User: How does this nanobody sit on its target, a DUF3151 domain-containing protein from Actinomycetota?

Target: MSDEALVDALSQAVISGRRDAVAAVVADWPRHLAGWACLGDLGRDPMESYAAYRVGYHRGLDRLRQSGWRGSGYVRWQHPTNRGFLRSLAGLARIADLIGEQDEAERCELFLHQLDPGWSHTLLEEST

Starting nanobody: QVQLVESGGGLVQPGRSLRLSCAASGYTVSYGYTAWYRQAPGKQRELVASIFGSGYINYADSVKGRFTISRDNGKNTVYLQMNSLKPEDTAVYYCNVIFYDYWGQGTQVTVSS

Folding the sequences together gives this model.
Amino acid sequence: MSDEALVDALSQAVISGRRDAVAAVVADWPRHLAGWACLGDLGRDPMESYAAYRVGYHRGLDRLRQSGWRGSGYVRWQHPTNRGFLRSLAGLARIADLIGEQDEAERCELFLHQLDPGWSHTLLEEST
Amino acid sequence: QVQLVESGGGLVQPGRSLRLSCAASGYTVSYGYTAWYRQAPGKQRELVASIFGSGYINYADSVKGRFTISRDNGKNTVYLQMNSLKPEDTAVYYCNVIFYDYWGQGTQVTVSS
């Protein structure tokens, strides 16, 4: 299935506001990082969100390391291919803070700024 | 199209109450996350209260015990009951769904003598 079909399917599922619609898209494309971020955005409780963001984050790390990233070099929001990973990491930071996991929230925030020195959570508002 | 309309803001004296409403269309508020944020002049937006589809609720420490978030699924509307208002609650209040994706236009709350 083409990348265009995936983006269209995910967009339609998100517009519906239905978690089960997004989950169905993610089941078809489980390596699509933005899909996991969307599923986290629609979590029915903080732990559903946490789990989905955690998957997007770890699959994103795997993708970065497979491409030769060794913990240096920027992963900037301005490049759309990075956004699924960054959304997942940002979502993880937000949920960790909500549930009182402050060490993880701080780690995620520091890592976001390491990856993109201009990072701000207001960047997430551009995804409407 | 997801649209959110905030209402219920105004000018009130300290110690009074206001109830804010966030009426949603194109999104069913019982499905997932809805939150109230506020932004005072020169400050970053901050989370005030949130409610998940499960009914899980979170409050900022600064408003616990004074503010109550609730929803009416029949009206597809989320409310913020704000009691014992203080001057530091002065801000534009925004509702938001799907974690930063969709925002209302905001409603001004001013708490002043």
């Amino acid at each position: 299935m083409s990348d265009e079909a995936l983006v269209d399917a995910l967009s339609q599922a998100v517009i519906s506001g239905r978690r089960d619609a997004v989950a169905a898209v993610v089941a078809d494309w489980p390596r699509h990082l933005a899909g996991w971020a969307c599923l986290g955005d629609l979590g029915r409780d903080p732990m559903e969100s946490y789990a989905a963001y955690r998957v997007g984050y770890h699959r994103g790390l795997d993708r970065l390391r497979q491409s030769g990233w060794r913990g240096s070099g920027y992963v900037r929001w301005q490049h759309p291919t990075n956004r699924g990973f960054l959304r997942s990491l940002a979502g993880l930071a937000r949920i960790a803070d909500l549930i009182g996991e402050q060490d993880e929230a701080e780690r995620c925030e520091l890592f976001l700024h390491q990856l993109d020195p201009g990072w701000s959570h207001t960047l997430l508002e551009e995804s409407t | 199209q997801v649209q959110l309309v905030e209402s219920g803001g105004g000018l009130v004296q300290p110690g009074r109450s206001l109830r804010l409403s966030c009426a949603a269309s194109g999104y069913t508020v019982s499905y997932g996350y809805t939150a109230w944020y506020r932004q005072a002049p020169g400050k970053q937006r901050e989370l005030v209260a949130s409610i998940f589809g499960s009914g899980y609720i979170n409050y900022a420490d600064s408003v616990k015990g004074r503010f109550t978030i609730s929803r009416d699924n029949g009206k597809n509307t989320v409310y913020l009951q704000m009691n014992s208002l203080k001057p530091e609650d002065t801000a534009v209040y925004y509702c938001n769904v799907i974690f930063y994706d969709y925002w209302g236009q905001g409603t001004q709350v001013t708490v002043s003598s």

Model: Structures and binding changes here are all computed, not measured. Numbering runs sequentially along each chain, without an antibody scheme.

The binder's CDR2 lies against the target's Arg44 to Pro46 loop and helical Leu98. CDR3 reaches target Asp41, Arg94 and the C-terminal stretch, while CDR1 touches target Gly17. The binder's framework Arg45 forms a salt bridge with target Glu125.

User: Is Phe52Gly in the binder's CDR2 harmful or helpful?

Model: Very harmful, the model predicts. Phe52 rests against target Arg44, Asp45, Pro46 and Leu98. Glycine probably leaves that patch uncovered, though the mutant cannot be placed reliably.

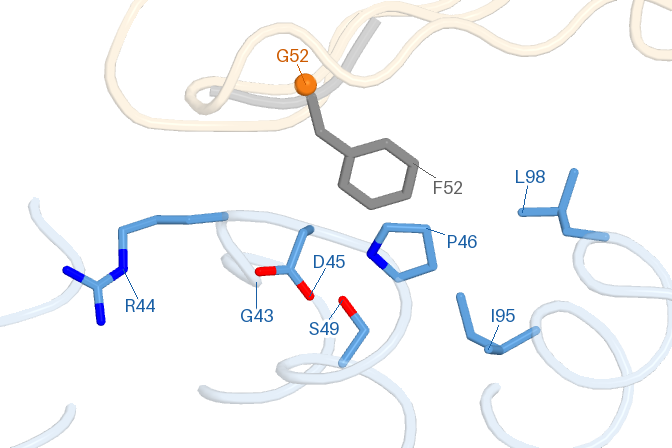
Phe52Gly overlaid on the earlier pose near target Arg44, Pro46 and Leu98, with the old side chain gray, the new orange and target residues blue. These views use one predicted model apiece and draw its polar contacts as dashes; the text counts only contacts that most of the models share.

User: Do Tyr100Leu and Tyr102Phe together impair binding?

Model: Yes, predicted binding is severely impaired. In CDR3, Tyr100 lies against target Arg94, His121 and Leu124, and Tyr102 against target Thr128. Both hydroxyls and one ring disappear, but the mutant's pose is uncertain and neither replacement can be blamed individually.

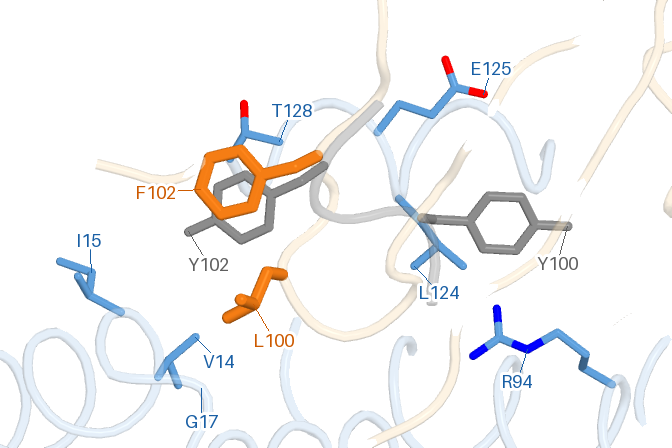
Tyr100Leu and Tyr102Phe overlaid on the earlier pose near target Arg94, Leu124 and Thr128.

User: With Gly26Ser and Ser54Ala, is binding stronger or weaker?

Model: Weaker, by prediction. CDR1's Gly26 only grazes target Ile15, whereas CDR2's Ser54 hydrogen-bonds to the backbone of target Arg44 through both its own backbone and its hydroxyl. Losing that hydroxyl may matter, but the replacements come together and give no dependable pose.

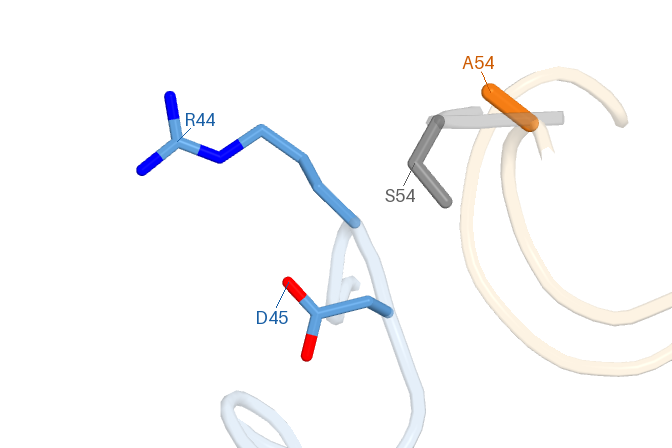
Ser54Ala beside target Arg44 and Asp45.

User: Is the Phe52Leu mutant worse than the working design?

Model: Yes, it is predicted to be far worse. Leucine stays hydrophobic, yet the model finds no clear placement. With glycine also faring poorly, the patch between target Pro46 and Leu98 seems to suit a broad, flat ring.

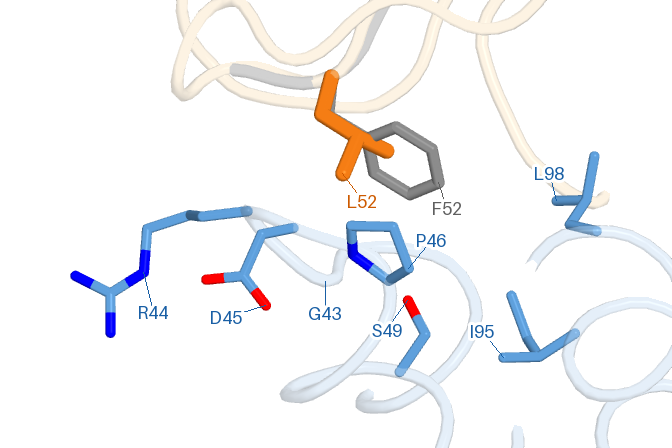
Phe52Leu overlaid on the earlier pose near target Asp45, Pro46 and Leu98.

User: Does Asn58Gly help or harm the complex?

Model: It harms the modelled complex greatly. CDR2's Asn58 leans on target Leu98. Glycine gives up that side chain and may loosen the binder's backbone, though the pose is too uncertain to tell.

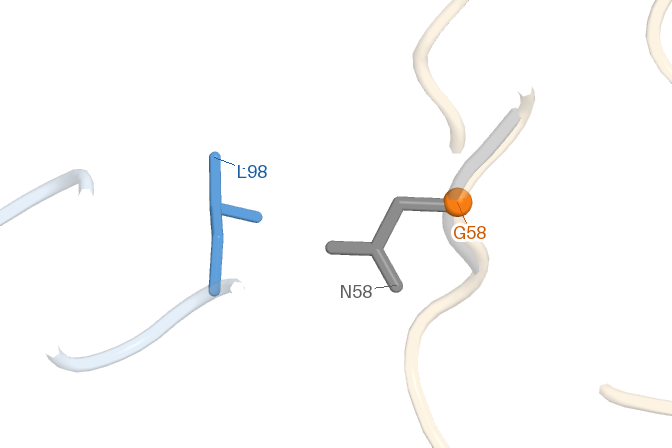
Asn58Gly overlaid on the earlier pose beside target Leu98.

User: Does Ser54Ala alone impair binding?

Model: Yes, the predicted loss is large, again without a trustworthy pose. This isolates the serine hydroxyl, suggesting that its bond to the target's Arg44 backbone helps anchor CDR2. The contacts don't explain why the loss is milder alongside Gly26Ser.

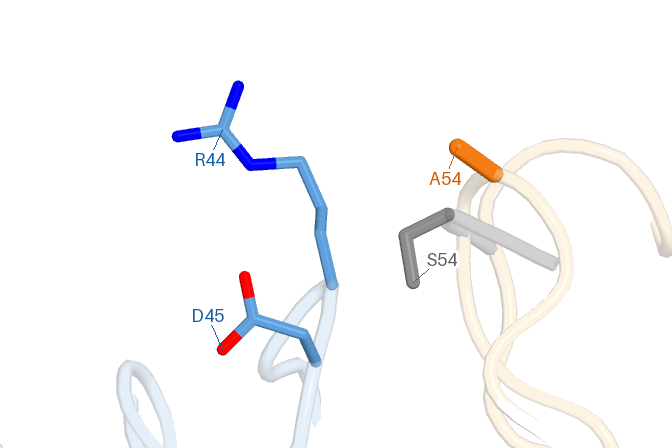
Ser54Ala overlaid on the earlier pose beside target Arg44 and Asp45.

User: Stronger or weaker with Phe52Asp and Phe99Trp?

Model: Weaker in the model, with the placement unresolved. Aspartate brings negative charge near target Asp45. CDR3's Phe99 nestles among target Asp41, Tyr53, Arg94 and Ile95, where tryptophan may be too bulky. Either could contribute, so the starting sequence remains the working design.

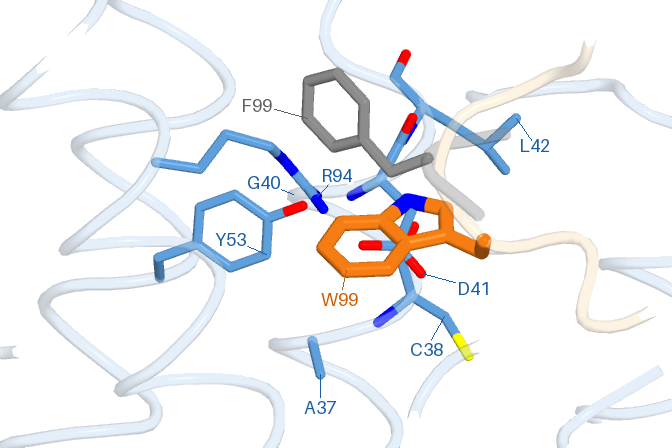
Phe99Trp overlaid on the earlier pose near target Asp41, Tyr53 and Arg94.

User: Is a mutant with Gly32Val, Asp101Tyr and Tyr102Leu worse than the working design?

Model: No, it is predicted to be far better, and all three replacements carry forward. CDR3's Asp101 hydrogen-bonds to target Ser127 but sits near the like-charged target Asp41. Tyr101 removes that repulsion, hydrogen-bonds to target Asp41 and Arg87, and rests on target Val14 and Thr128.

Leu102 gives up the packing on target Thr128 and just brushes target Ile15, while CDR1's Val32 makes only faint contact. Nearby, binder Ile98 gains target Val14 and Ile15, and binder Tyr100 bonds to target Asp41. Tyr101 is the likeliest source of the gain, but it is not isolated.

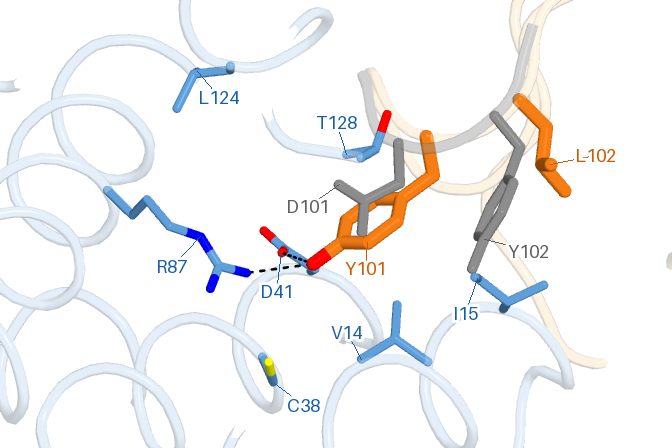
Asp101Tyr and Tyr102Leu near target Val14, Ile15, Asp41, Arg87 and Thr128.

User: Is Tyr100His harmful or helpful?

Model: Helpful, according to the prediction, and it joins the working design. Tyr100 hydrogen-bonds to target Asp41 and Arg87 and lies against target Arg94, Leu124, Glu125 and Thr128. Histidine keeps only Leu124, so the contacts don't explain the gain. Possibly the smaller ring eases crowding beside binder Tyr101, which bonds to the same charged pair.

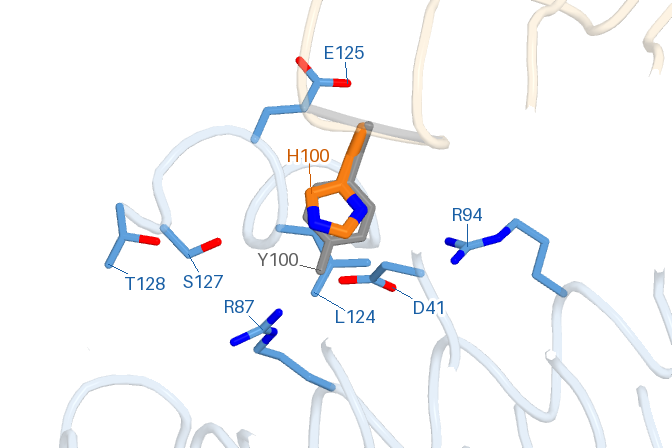
Tyr100His near target Asp41, Arg87, Arg94 and Leu124.

User: Does Ile98Phe impair binding?

Model: Yes, sharply in the model. CDR3's Ile98 touches target Val14, Asp41 and Leu42. Phenylalanine trades Asp41 for target Ile15 and Gly17, and its binder neighbors pick up contacts too. The extra packing brings no benefit, perhaps because the larger ring disturbs how CDR3 seats.

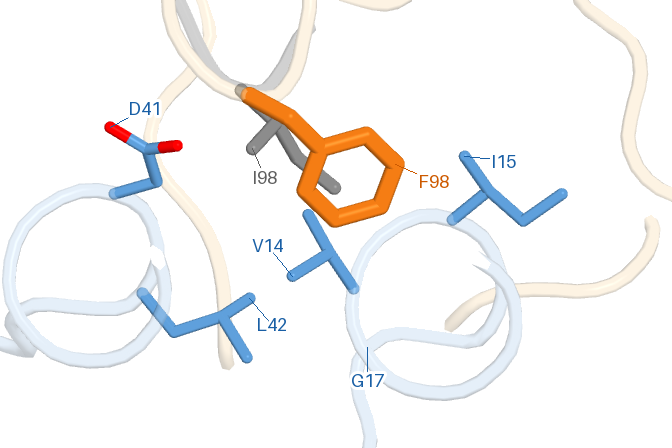
Ile98Phe among target Val14, Ile15, Gly17, Asp41 and Leu42.

User: Does His100Arg make binding stronger or weaker?

Model: Much weaker, as computed. Arginine still touches target Leu124, but binder Tyr101 loses its hydrogen bond to target Arg87, and binder Ser54 its packing on target Asp45. A long, positive side chain may be unwelcome near target Arg87 and Arg94.

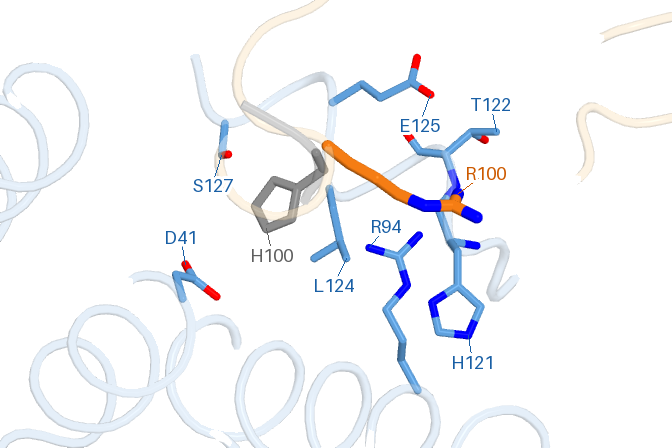
His100Arg near target Asp41, Arg94, Leu124 and Glu125.

User: Does the Phe99Gly mutant bind worse than the working design?

Model: Yes, far worse by prediction. The ring packs against target Asp41, Arg94 and Ile95, whereas glycine hardly reaches the first two and loses Ile95. Binder Val2 and Ile98 gain contact with target Ile15, but that apparently cannot offset the vacated space.

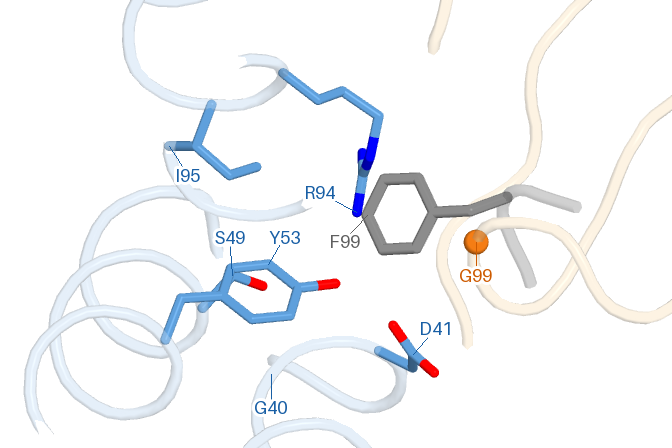
Phe99Gly among target Asp41, Tyr53, Arg94 and Ile95.

User: Are Val29Ile and Ile98Ala together helpful or harmful?

Model: Helpful in the prediction, so both enter the working design. CDR1's residue 29 has no consistent target contact before or after. Ala98 gives up target Val14 and Leu42 and only skims target Asp41.

Meanwhile, binder Tyr27 gains a hydrogen bond to the target's Val14 backbone, and binder Phe52 reaches target Ile95, although binder Tyr56 loses its packing on target Leu98. A smaller residue 98 may let the loops settle better, consistent with the phenylalanine result, but Ile29 could also contribute by shaping CDR1.

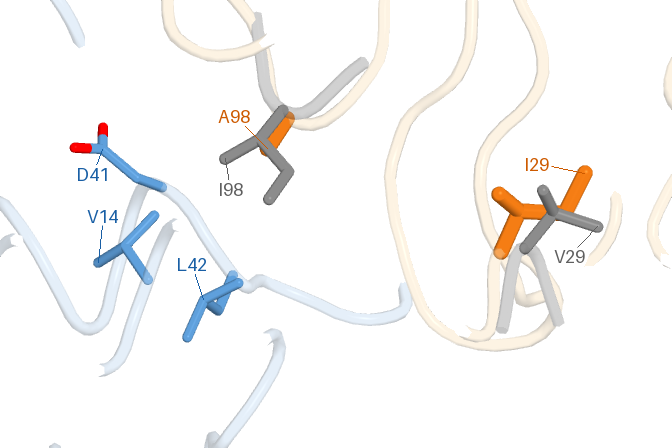
Ile98Ala and Val29Ile, with target Val14, Asp41 and Leu42.

User: Does Tyr33Leu impair binding?

Model: Yes, predicted binding falls steeply. CDR1's Tyr33 only brushes target Gly43 and Leu98, and leucine makes no lasting contact. However, binder Tyr56 and Asn58 both lose hydrogen bonds to the target's Leu98 backbone, even as binder His100 gains bonds to target Asp41 and Leu124. Tyr33 may therefore act as a brace for CDR2.

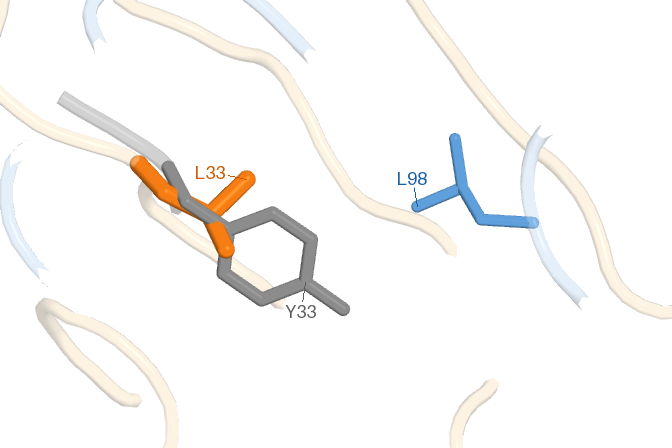
Tyr33Leu near target Leu98.

User: Stronger or weaker with Val32Gly and His100Tyr?

Model: Far weaker, the model predicts. Reverting to Gly32 removes a faint touch on target Leu42, while Tyr100 recovers its hydrogen bonds to target Asp41 and Arg87 and its broad packing. Yet binder Tyr27 loses its bond to target Val14, and binder Phe52 loses target Ile95. Local gains may cost fit elsewhere. This agrees with the earlier preference for histidine, though the share due to Val32Gly is unknown.

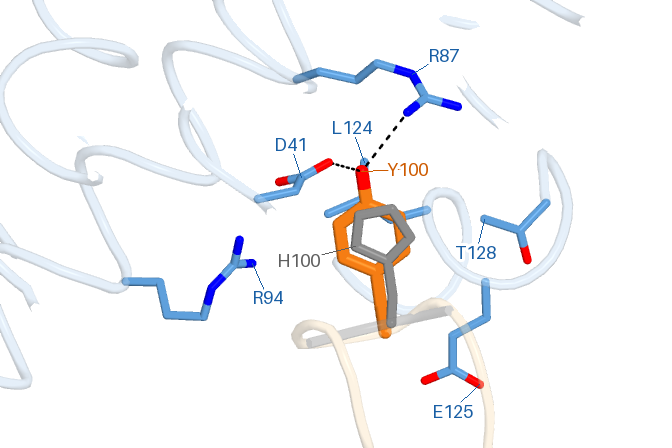
His100Tyr near target Asp41, Arg87, Arg94 and Leu124.

User: Which design is best overall?

Model: The one carrying Val29Ile, Gly32Val, Ile98Ala, Tyr100His, Asp101Tyr and Tyr102Leu. It is predicted to bind far better than the start, with a confidently modelled interface.

Final nanobody: QVQLVESGGGLVQPGRSLRLSCAASGYTISYVYTAWYRQAPGKQRELVASIFGSGYINYADSVKGRFTISRDNGKNTVYLQMNSLKPEDTAVYYCNVAFHYLWGQGTQVTVSS

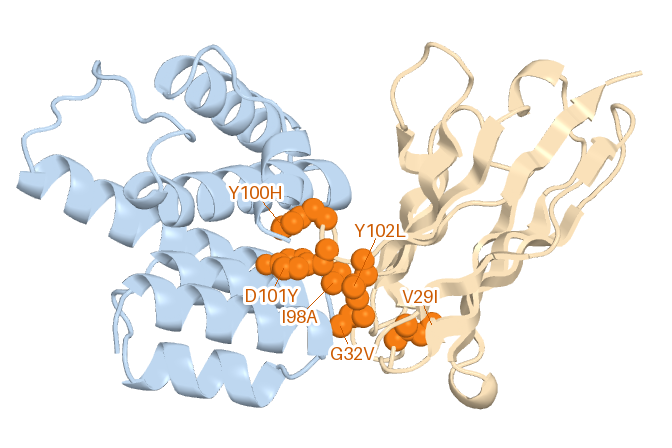
The final complex, with the target pale blue, the binder pale orange and side chains that differ from the start as orange spheres.

User: What does this target want from a binder?

Model: In CDR2, the predictions favor a Phe52 ring over target Pro46 and Leu98, a Ser54 hydroxyl by the target's Arg44 loop, and Asn58 against target Leu98, apparently supported by binder Tyr33.

In CDR3, they favor Phe99 against target Arg94 and Ile95, and a compact histidine at 100. Tyr101 bonding to target Asp41 and Arg87 and a small residue at 98 also look favorable, though each arrives with other replacements. Binder Tyr27 and Arg45 add contacts whose importance is untested.

The predictions argue against shrinking the binder's rings at 33, 52 or 99, stripping the polar groups at 54 or 58, and placing phenylalanine at 98 or arginine at 100. An acidic side chain beside target Asp41 is probably also best avoided. Extra contacts alone do not ensure better predicted binding here, since the fit of all the loops seems to matter more.